Ribosomal protein uL24, from the bacterial large subunit, poses a mixed chemical problem. The site considered here is rich in positively charged lysines and arginines, set among tyrosines, nonpolar side chains and exposed backbone. A binder must accommodate those charges while fitting the surface between them.

Target sequence: MYKIRLKKGDLVQVLSGKYKGKQGRVLATHAVENKVTVEGVNIVKKHQKPNKAHPQGGIVELTKPVPVSKVAIVDPSTKKPTRIGYALNKDGSKTRVYKSSGKEVKQEAPAKQTEAKQKETKVL

The starting design is a 64-residue minibinder that meets the site with two helices: SEEMVDRIGAALRAFVEDLSDFLMELVKRSGVDSEKYMRRIIEGENFLMDEIDRLHDRMMALVQ

Predicted complex (target, then binder):
């Protein structure tokens, strides 16, 4: 099992292959395979047989994972791909930083960890 | 092959991360507020990751 320094929501750029130069957000990390799923990258078309969710079936697009070695995190201050380094926070925790600028990598979670999700409680 | 180079790089990085995490945990559990030891561990991790990245790039260039 691999430890992946990239996290969901990181902006990355593809460094080689068919999608070289394309940027997207990390959708998921796959530690067993040492791969990440990147928005808009490595899209394949698949014939989906009819089922309850897609009664007609048809061609659907699937986003396949990409090896982490093929992507690099993008530093927003330089707008160039860079590597992840680490820095020590005041509380003794390790934080990710861009090696190019030394600035903290802010993970864009959908986590408005605030009350907004509770207010959107669905009656399902 | 490119796959073999990726496997070697991943194994080296995983080892360095595991070792760094283990050493950080030992320092924290010692009950000593020892920022200098934690900082040196992180500096060591960053250094080794840079060396692994350089090696990975060189090996990848050789197989292409």

All structures and binding effects described here are computed predictions, and none has been measured. Each trial changes the current lead, which at first is the starting design.

Problem 1. Binder M49, on helix 2, only grazes target R5. What follows from changing M to E at position 49?

Solution. The change is predicted to be tolerated, without improving on the current lead. E49 forms a salt bridge with target R5, while binder D21 loses its bridge to target K3. The gain and loss may cancel.

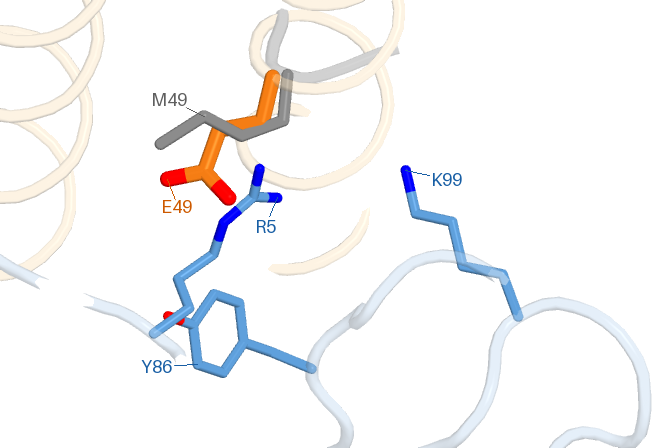
M to E at position 49, with the old side chain gray, the new one orange, and target R5, Y86 and K99 blue. The close-ups each come from a single predicted structure, whose polar contacts are dashed; the text counts only contacts that most of the models share.

Problem 2. Binder I42, on helix 2, rests against target Y86, A87 and K94. How does I to V at position 42 fare?

Solution. Predicted binding is about the same, so the current lead stays. The shorter valine keeps target Y86 and K94 but gives up A87. New packing between binder M24 and target K94 may compensate.

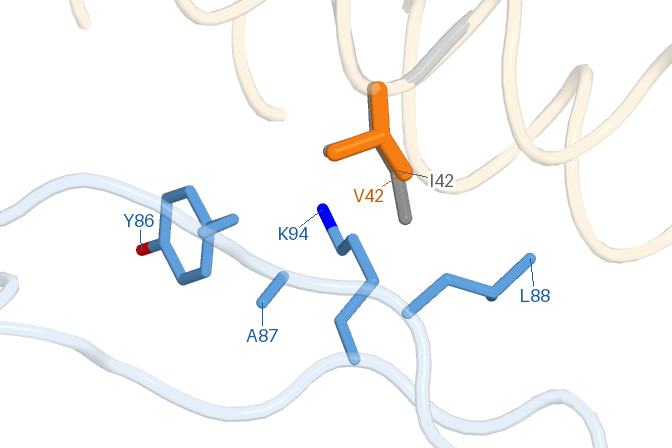
I to V at position 42, beside target Y86, A87, L88 and K94.

Problem 3. One turn from binder I42 and its pocket, binder N46 lies against target Y86 and makes backbone-mediated hydrogen bonds with Y86 and K99. What happens with I to M at position 42 plus N to I at position 46?

Solution. The pair is predicted to be damaging and is dropped. No reliable bound arrangement emerges. Isoleucine lacks asparagine's hydrogen-bonding amide, and flexible methionine may fit differently, so either could be responsible.

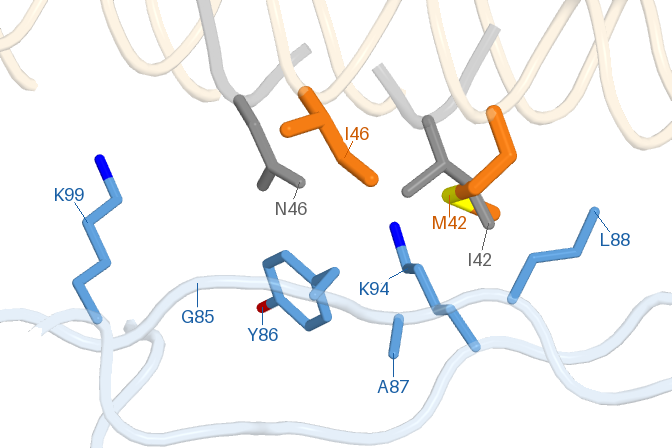
I to M at position 42 and N to I at position 46, with target G85 through L88, K94 and K99.

Problem 4. Binder E35, on helix 2, brushes target L88. What does reversing its charge, E to K at position 35, do?

Solution. The reversal is predicted to be tolerated but is not adopted. K35 makes only glancing contact with target L88 and K90, suggesting that it is too peripheral for its charge to matter much.

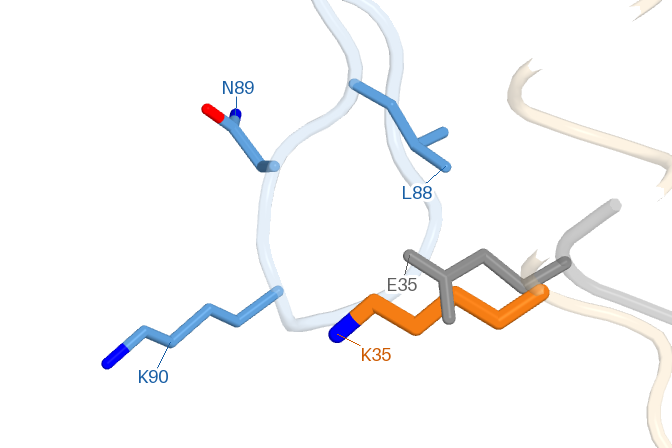
E to K at position 35, near target L88, N89 and K90.

Problem 5. Binder M24, on helix 1, skims target L88 and G92, while binder M38, on helix 2, sits against L88. What comes of M to F at position 24 with M to I at position 38?

Solution. This variant is a poorer predicted binder and is set aside. Its placement on the target is uncertain. A rigid ring and a branched side chain may adapt to target L88 less readily than methionines, though their effects cannot be separated.

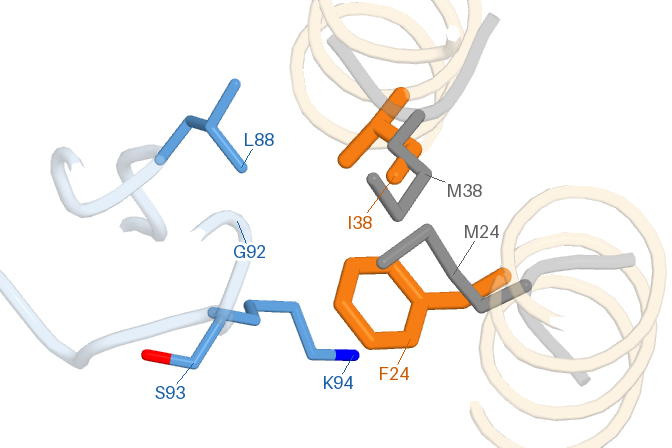
M to F at position 24 and M to I at position 38, with target L88, G92, S93 and K94.

Problem 6. Binder D6, on helix 1, hydrogen bonds to target S69, and binder E35 lies at the edge of target L88. How does D to A at position 6 with E to R at position 35 turn out?

Solution. Together they are predicted to be damaging, and neither is kept. The variant cannot be placed with confidence. Since position 35 accepts lysine, removal of the D6 hydrogen bond is the likelier cause, but that change is not tested alone.

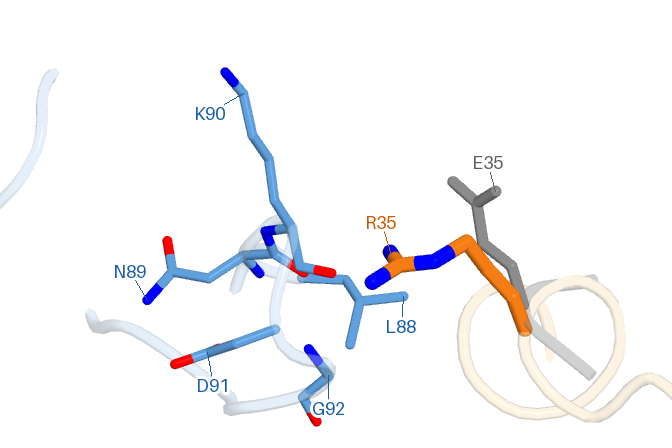
E to R at position 35, overlaid on the earlier design's pose, with target L88 through G92.

Problem 7. Binder A14, on helix 1, has no consistent contact with the target. What is the effect of A to T at position 14?

Solution. The change is predicted to be strongly advantageous, and this variant becomes the current lead. T14 nestles against target Y2 and K3 and hydrogen bonds to the K3 backbone. Binder A10 and D18 gain packing with target N34 and K3 respectively, although binder E2 loses its salt bridge to target K70. Threonine probably suits this spot because it offers both a methyl group for packing and a hydroxyl for hydrogen bonding in little space.

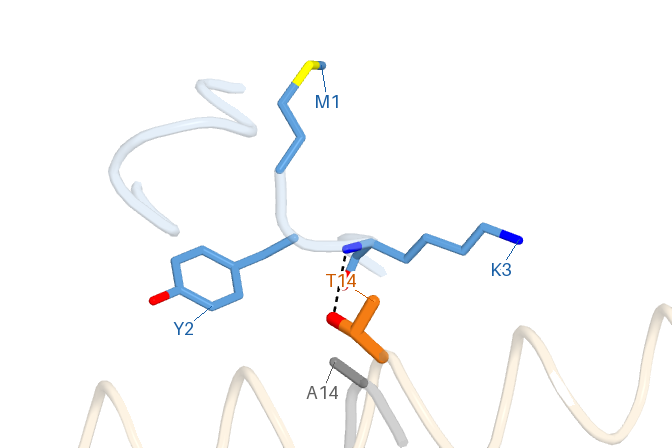
A to T at position 14, beside target M1, Y2 and K3.

Problem 8. Binder A11, on helix 1, lightly touches target Y2, as binder M49 does target R5. What results from A to R at position 11 with M to E at position 49?

Solution. The result is a poorer predicted binder, so the current lead stands. R11 leans on target Y2, and E49 packs and pairs with target R5. Binder E2 and E17 gain salt bridges to target K70 and R5 respectively, while binder D18 loses packing with target K3. These mostly added contacts do not explain the decline.

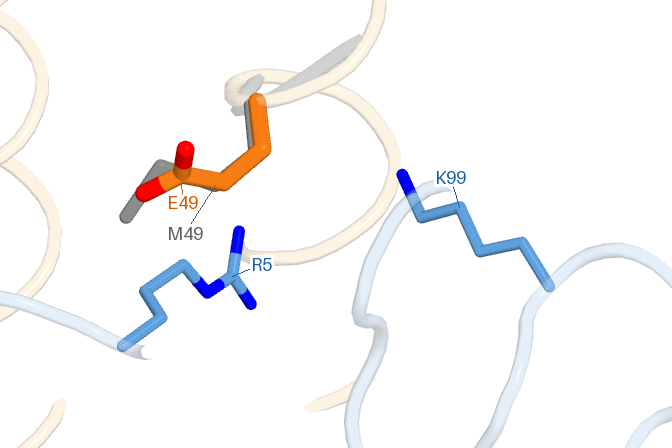
M to E at position 49, with target R5 and K99.

Problem 9. With T14 in place, binder M49 still just reaches target R5. How does M to E at position 49 fare alone?

Solution. Here it is predicted to be damaging and is not retained. E49 lies against target R5 and forms a salt bridge with it, but binder D57 loses its bridge to target R83. As in trial 1, one ion pair replaces another, and the exchange may be less favorable in this setting.

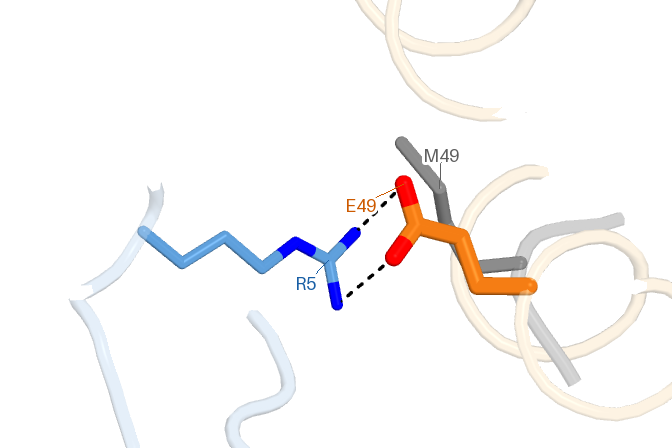
M to E at position 49, next to target R5.

Problem 10. Binder T14 contacts target Y2 and K3, including a hydrogen bond to the K3 backbone, and binder N46 bonds to the backbone of target Y86. What about T to L at position 14 with N to Q at position 46?

Solution. A far poorer predicted binder results and is discarded. There is no dependable model of its contacts. Leucine removes a hydroxyl and glutamine pushes an amide farther out, so either backbone bond, or both, could be disrupted.

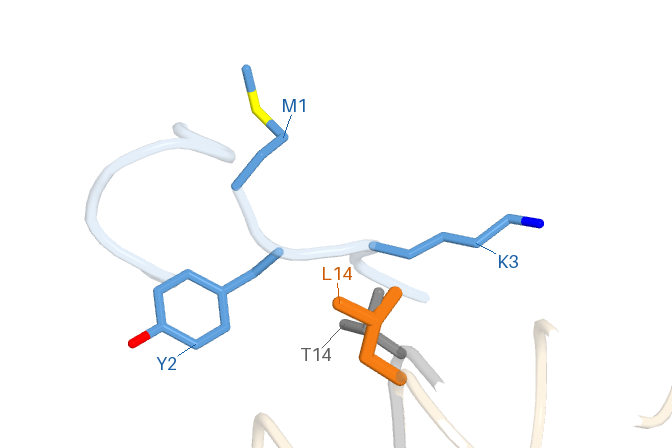
T to L at position 14, with target M1, Y2 and K3.

Problem 11. Binder A10, on helix 1, fits against target Y2 and N34. What does A to N at position 10 do?

Solution. It is predicted to be damaging, and alanine stays. N10 keeps both contacts and adds a hydrogen bond to target N34, while binder N46 gains a backbone hydrogen bond with target K99. The contacts alone do not explain the outcome, but stripping water from the amide may cost more than the bonds repay.

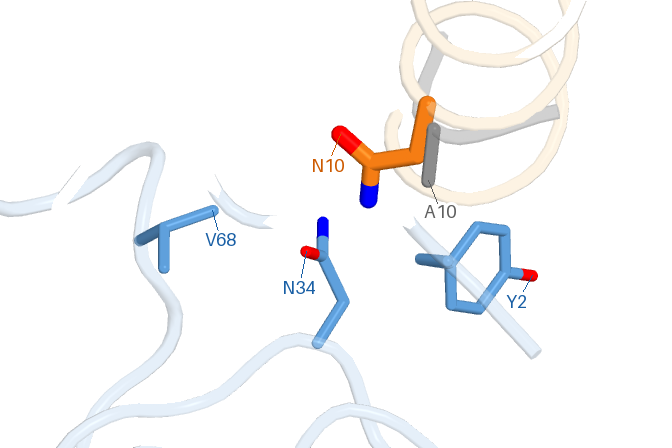
A to N at position 10, among target Y2, N34 and V68.

Problem 12. On helix 2, binder M49 grazes target R5 and binder D57 forms a salt bridge with target R83. What follows from M to E at position 49 with D to K at position 57?

Solution. This is a far better predicted binder, and both changes join T14 in the current lead. E49 rests on target R5 but now bridges to R83 and K99. Binder E17 and E45 pair with target R5, E17 also packs against target Y86, and binder R13 no longer sits close to the like charge of R5. Binder D18 loses packing with target K3, and K57 itself lies near positive target R83. Replacing one acid while adding another may let the charges pair more favorably overall. K57 is not tested alone, so the credit belongs to the combination.

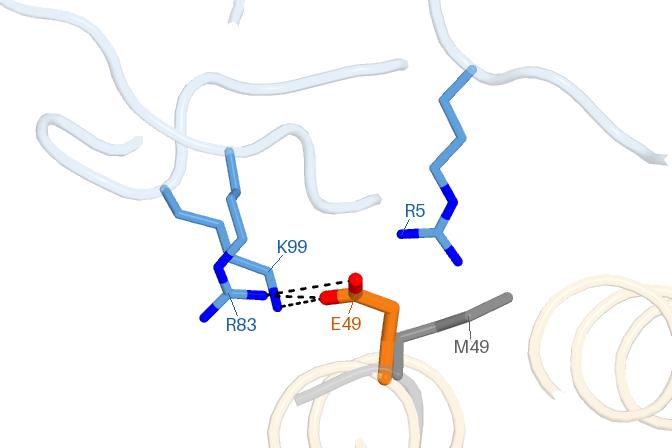
M to E at position 49, with target R5, R83 and K99.

Problem 13. Binder E35 remains in marginal contact with target L88. What is the effect of E to A at position 35?

Solution. Alanine is predicted to be tolerated, leaving the current lead in place. A35 likewise only brushes target L88, supporting the inference that this side chain contributes little.

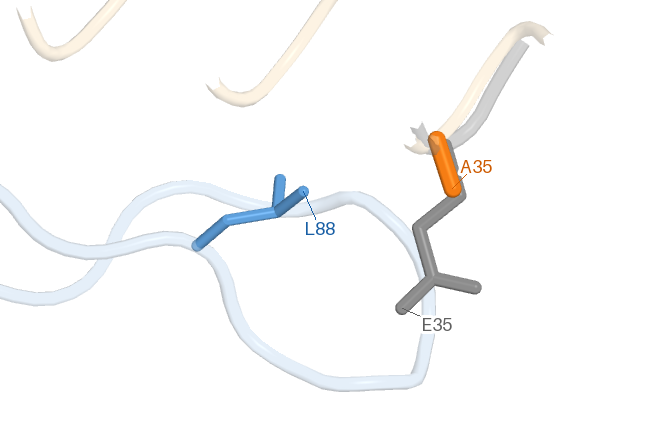
E to A at position 35, near target L88.

Problem 14. Binder T14 holds its contacts with target Y2 and K3, and binder I42 sits among target Y86, A87, L88 and K94. How does T to Y at position 14 with I to Y at position 42 fare?

Solution. The pair is predicted to be severely damaging and is rejected. No convincing complex emerges. Both positions appear closely packed, so large rings may prevent the helices from seating, although neither change is isolated.

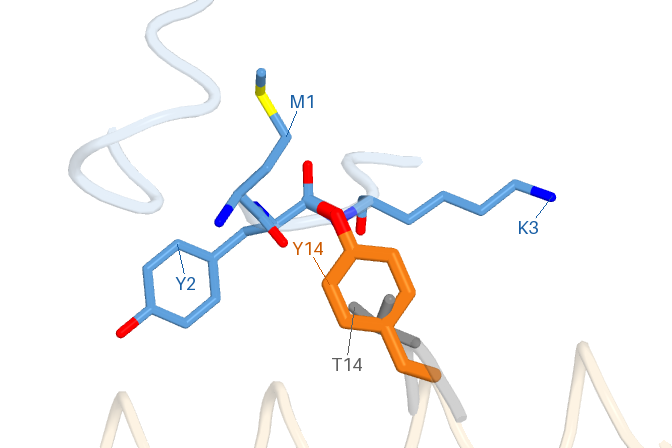
T to Y at position 14, beside target M1, Y2 and K3.

Problem 15. Binder A11 scarcely meets target Y2. What happens with A to R at position 11 alone?

Solution. Predicted binding hardly moves, and the current lead is retained. R11 also makes little contact with target Y2, perhaps because its long side chain can extend into solvent.

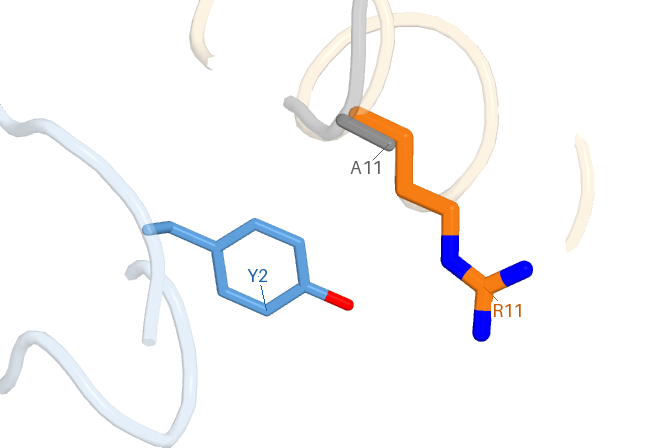
A to R at position 11, near target Y2.

Problem 16. On helix 1, binder E17 packs against target K3 and Y86, pairs with R5 and hydrogen bonds to Y86. Binder D18 forms a salt bridge with target K3. What comes of E to Y at position 17 with D to Q at position 18?

Solution. The variant is a much poorer predicted binder and is not carried forward. Y17 lies against target K3 and R5 and hydrogen bonds to R5, while Q18 rests on K3. Both salt bridges and the E17 contacts with target Y86 disappear, and binder E49 stops packing against target R5. Losing two negative charges beside this basic patch is a likely cause, with each change's share unknown.

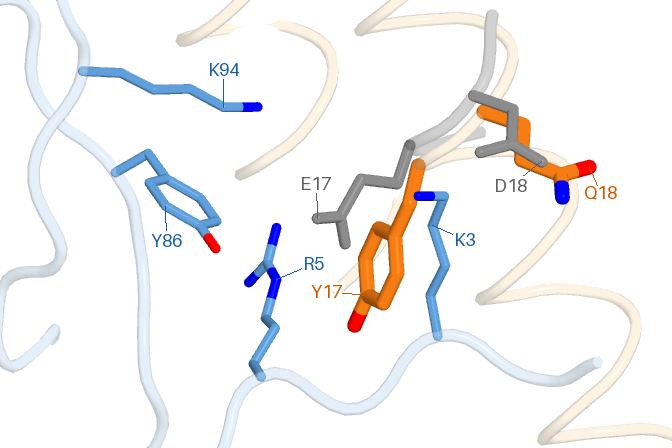
E to Y at position 17 and D to Q at position 18, with target K3, R5, Y86 and K94.

The best design overall comes from trial 12. It carries T14, E49 and K57, has a confidently modelled interface, and is a far better predicted binder than the start.

Final sequence: SEEMVDRIGAALRTFVEDLSDFLMELVKRSGVDSEKYMRRIIEGENFLEDEIDRLHKRMMALVQ

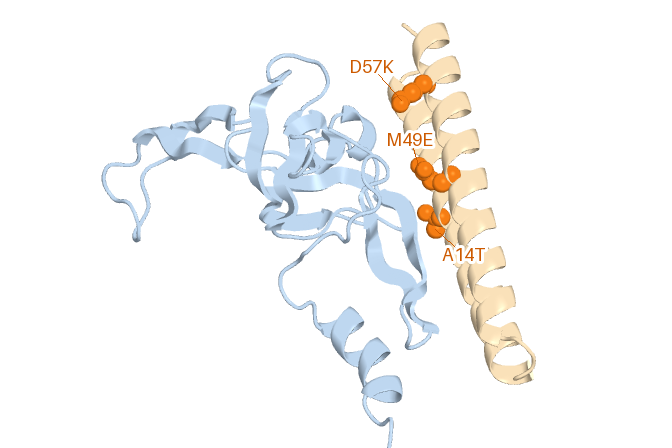
The whole final complex, with the target pale blue, the binder pale orange, and side chains that differ from the start as orange spheres.

For this target, the predictions favor compact side chains at the close contacts, surrounded by well-placed acids. On binder helix 1, that means alanine at position 10 against target Y2 and N34, and threonine at 14 reaching the target K3 backbone. Acids at 17, 18 and 21 meet target K3, R5 and K94, while binder D6 hydrogen bonds to target S69.

On helix 2, the favored pattern has binder M38 against target L88, isoleucine or valine at 42, and asparagine at 46 bonding to the target Y86 backbone. Binder E45, E49, D50 and D53 engage target R5, R83, K94 and K99, though E49 is favored only alongside K57. Binder positions 11 and 35 appear permissive.

The predictions argue against asparagine at 10 and, from paired changes only, against bulky residues at 14 and 42 or neutralizing 17 and 18. They also caution against adding a salt bridge or hydrogen bond for its own sake, since its value appears to depend on how the rest of the interface responds.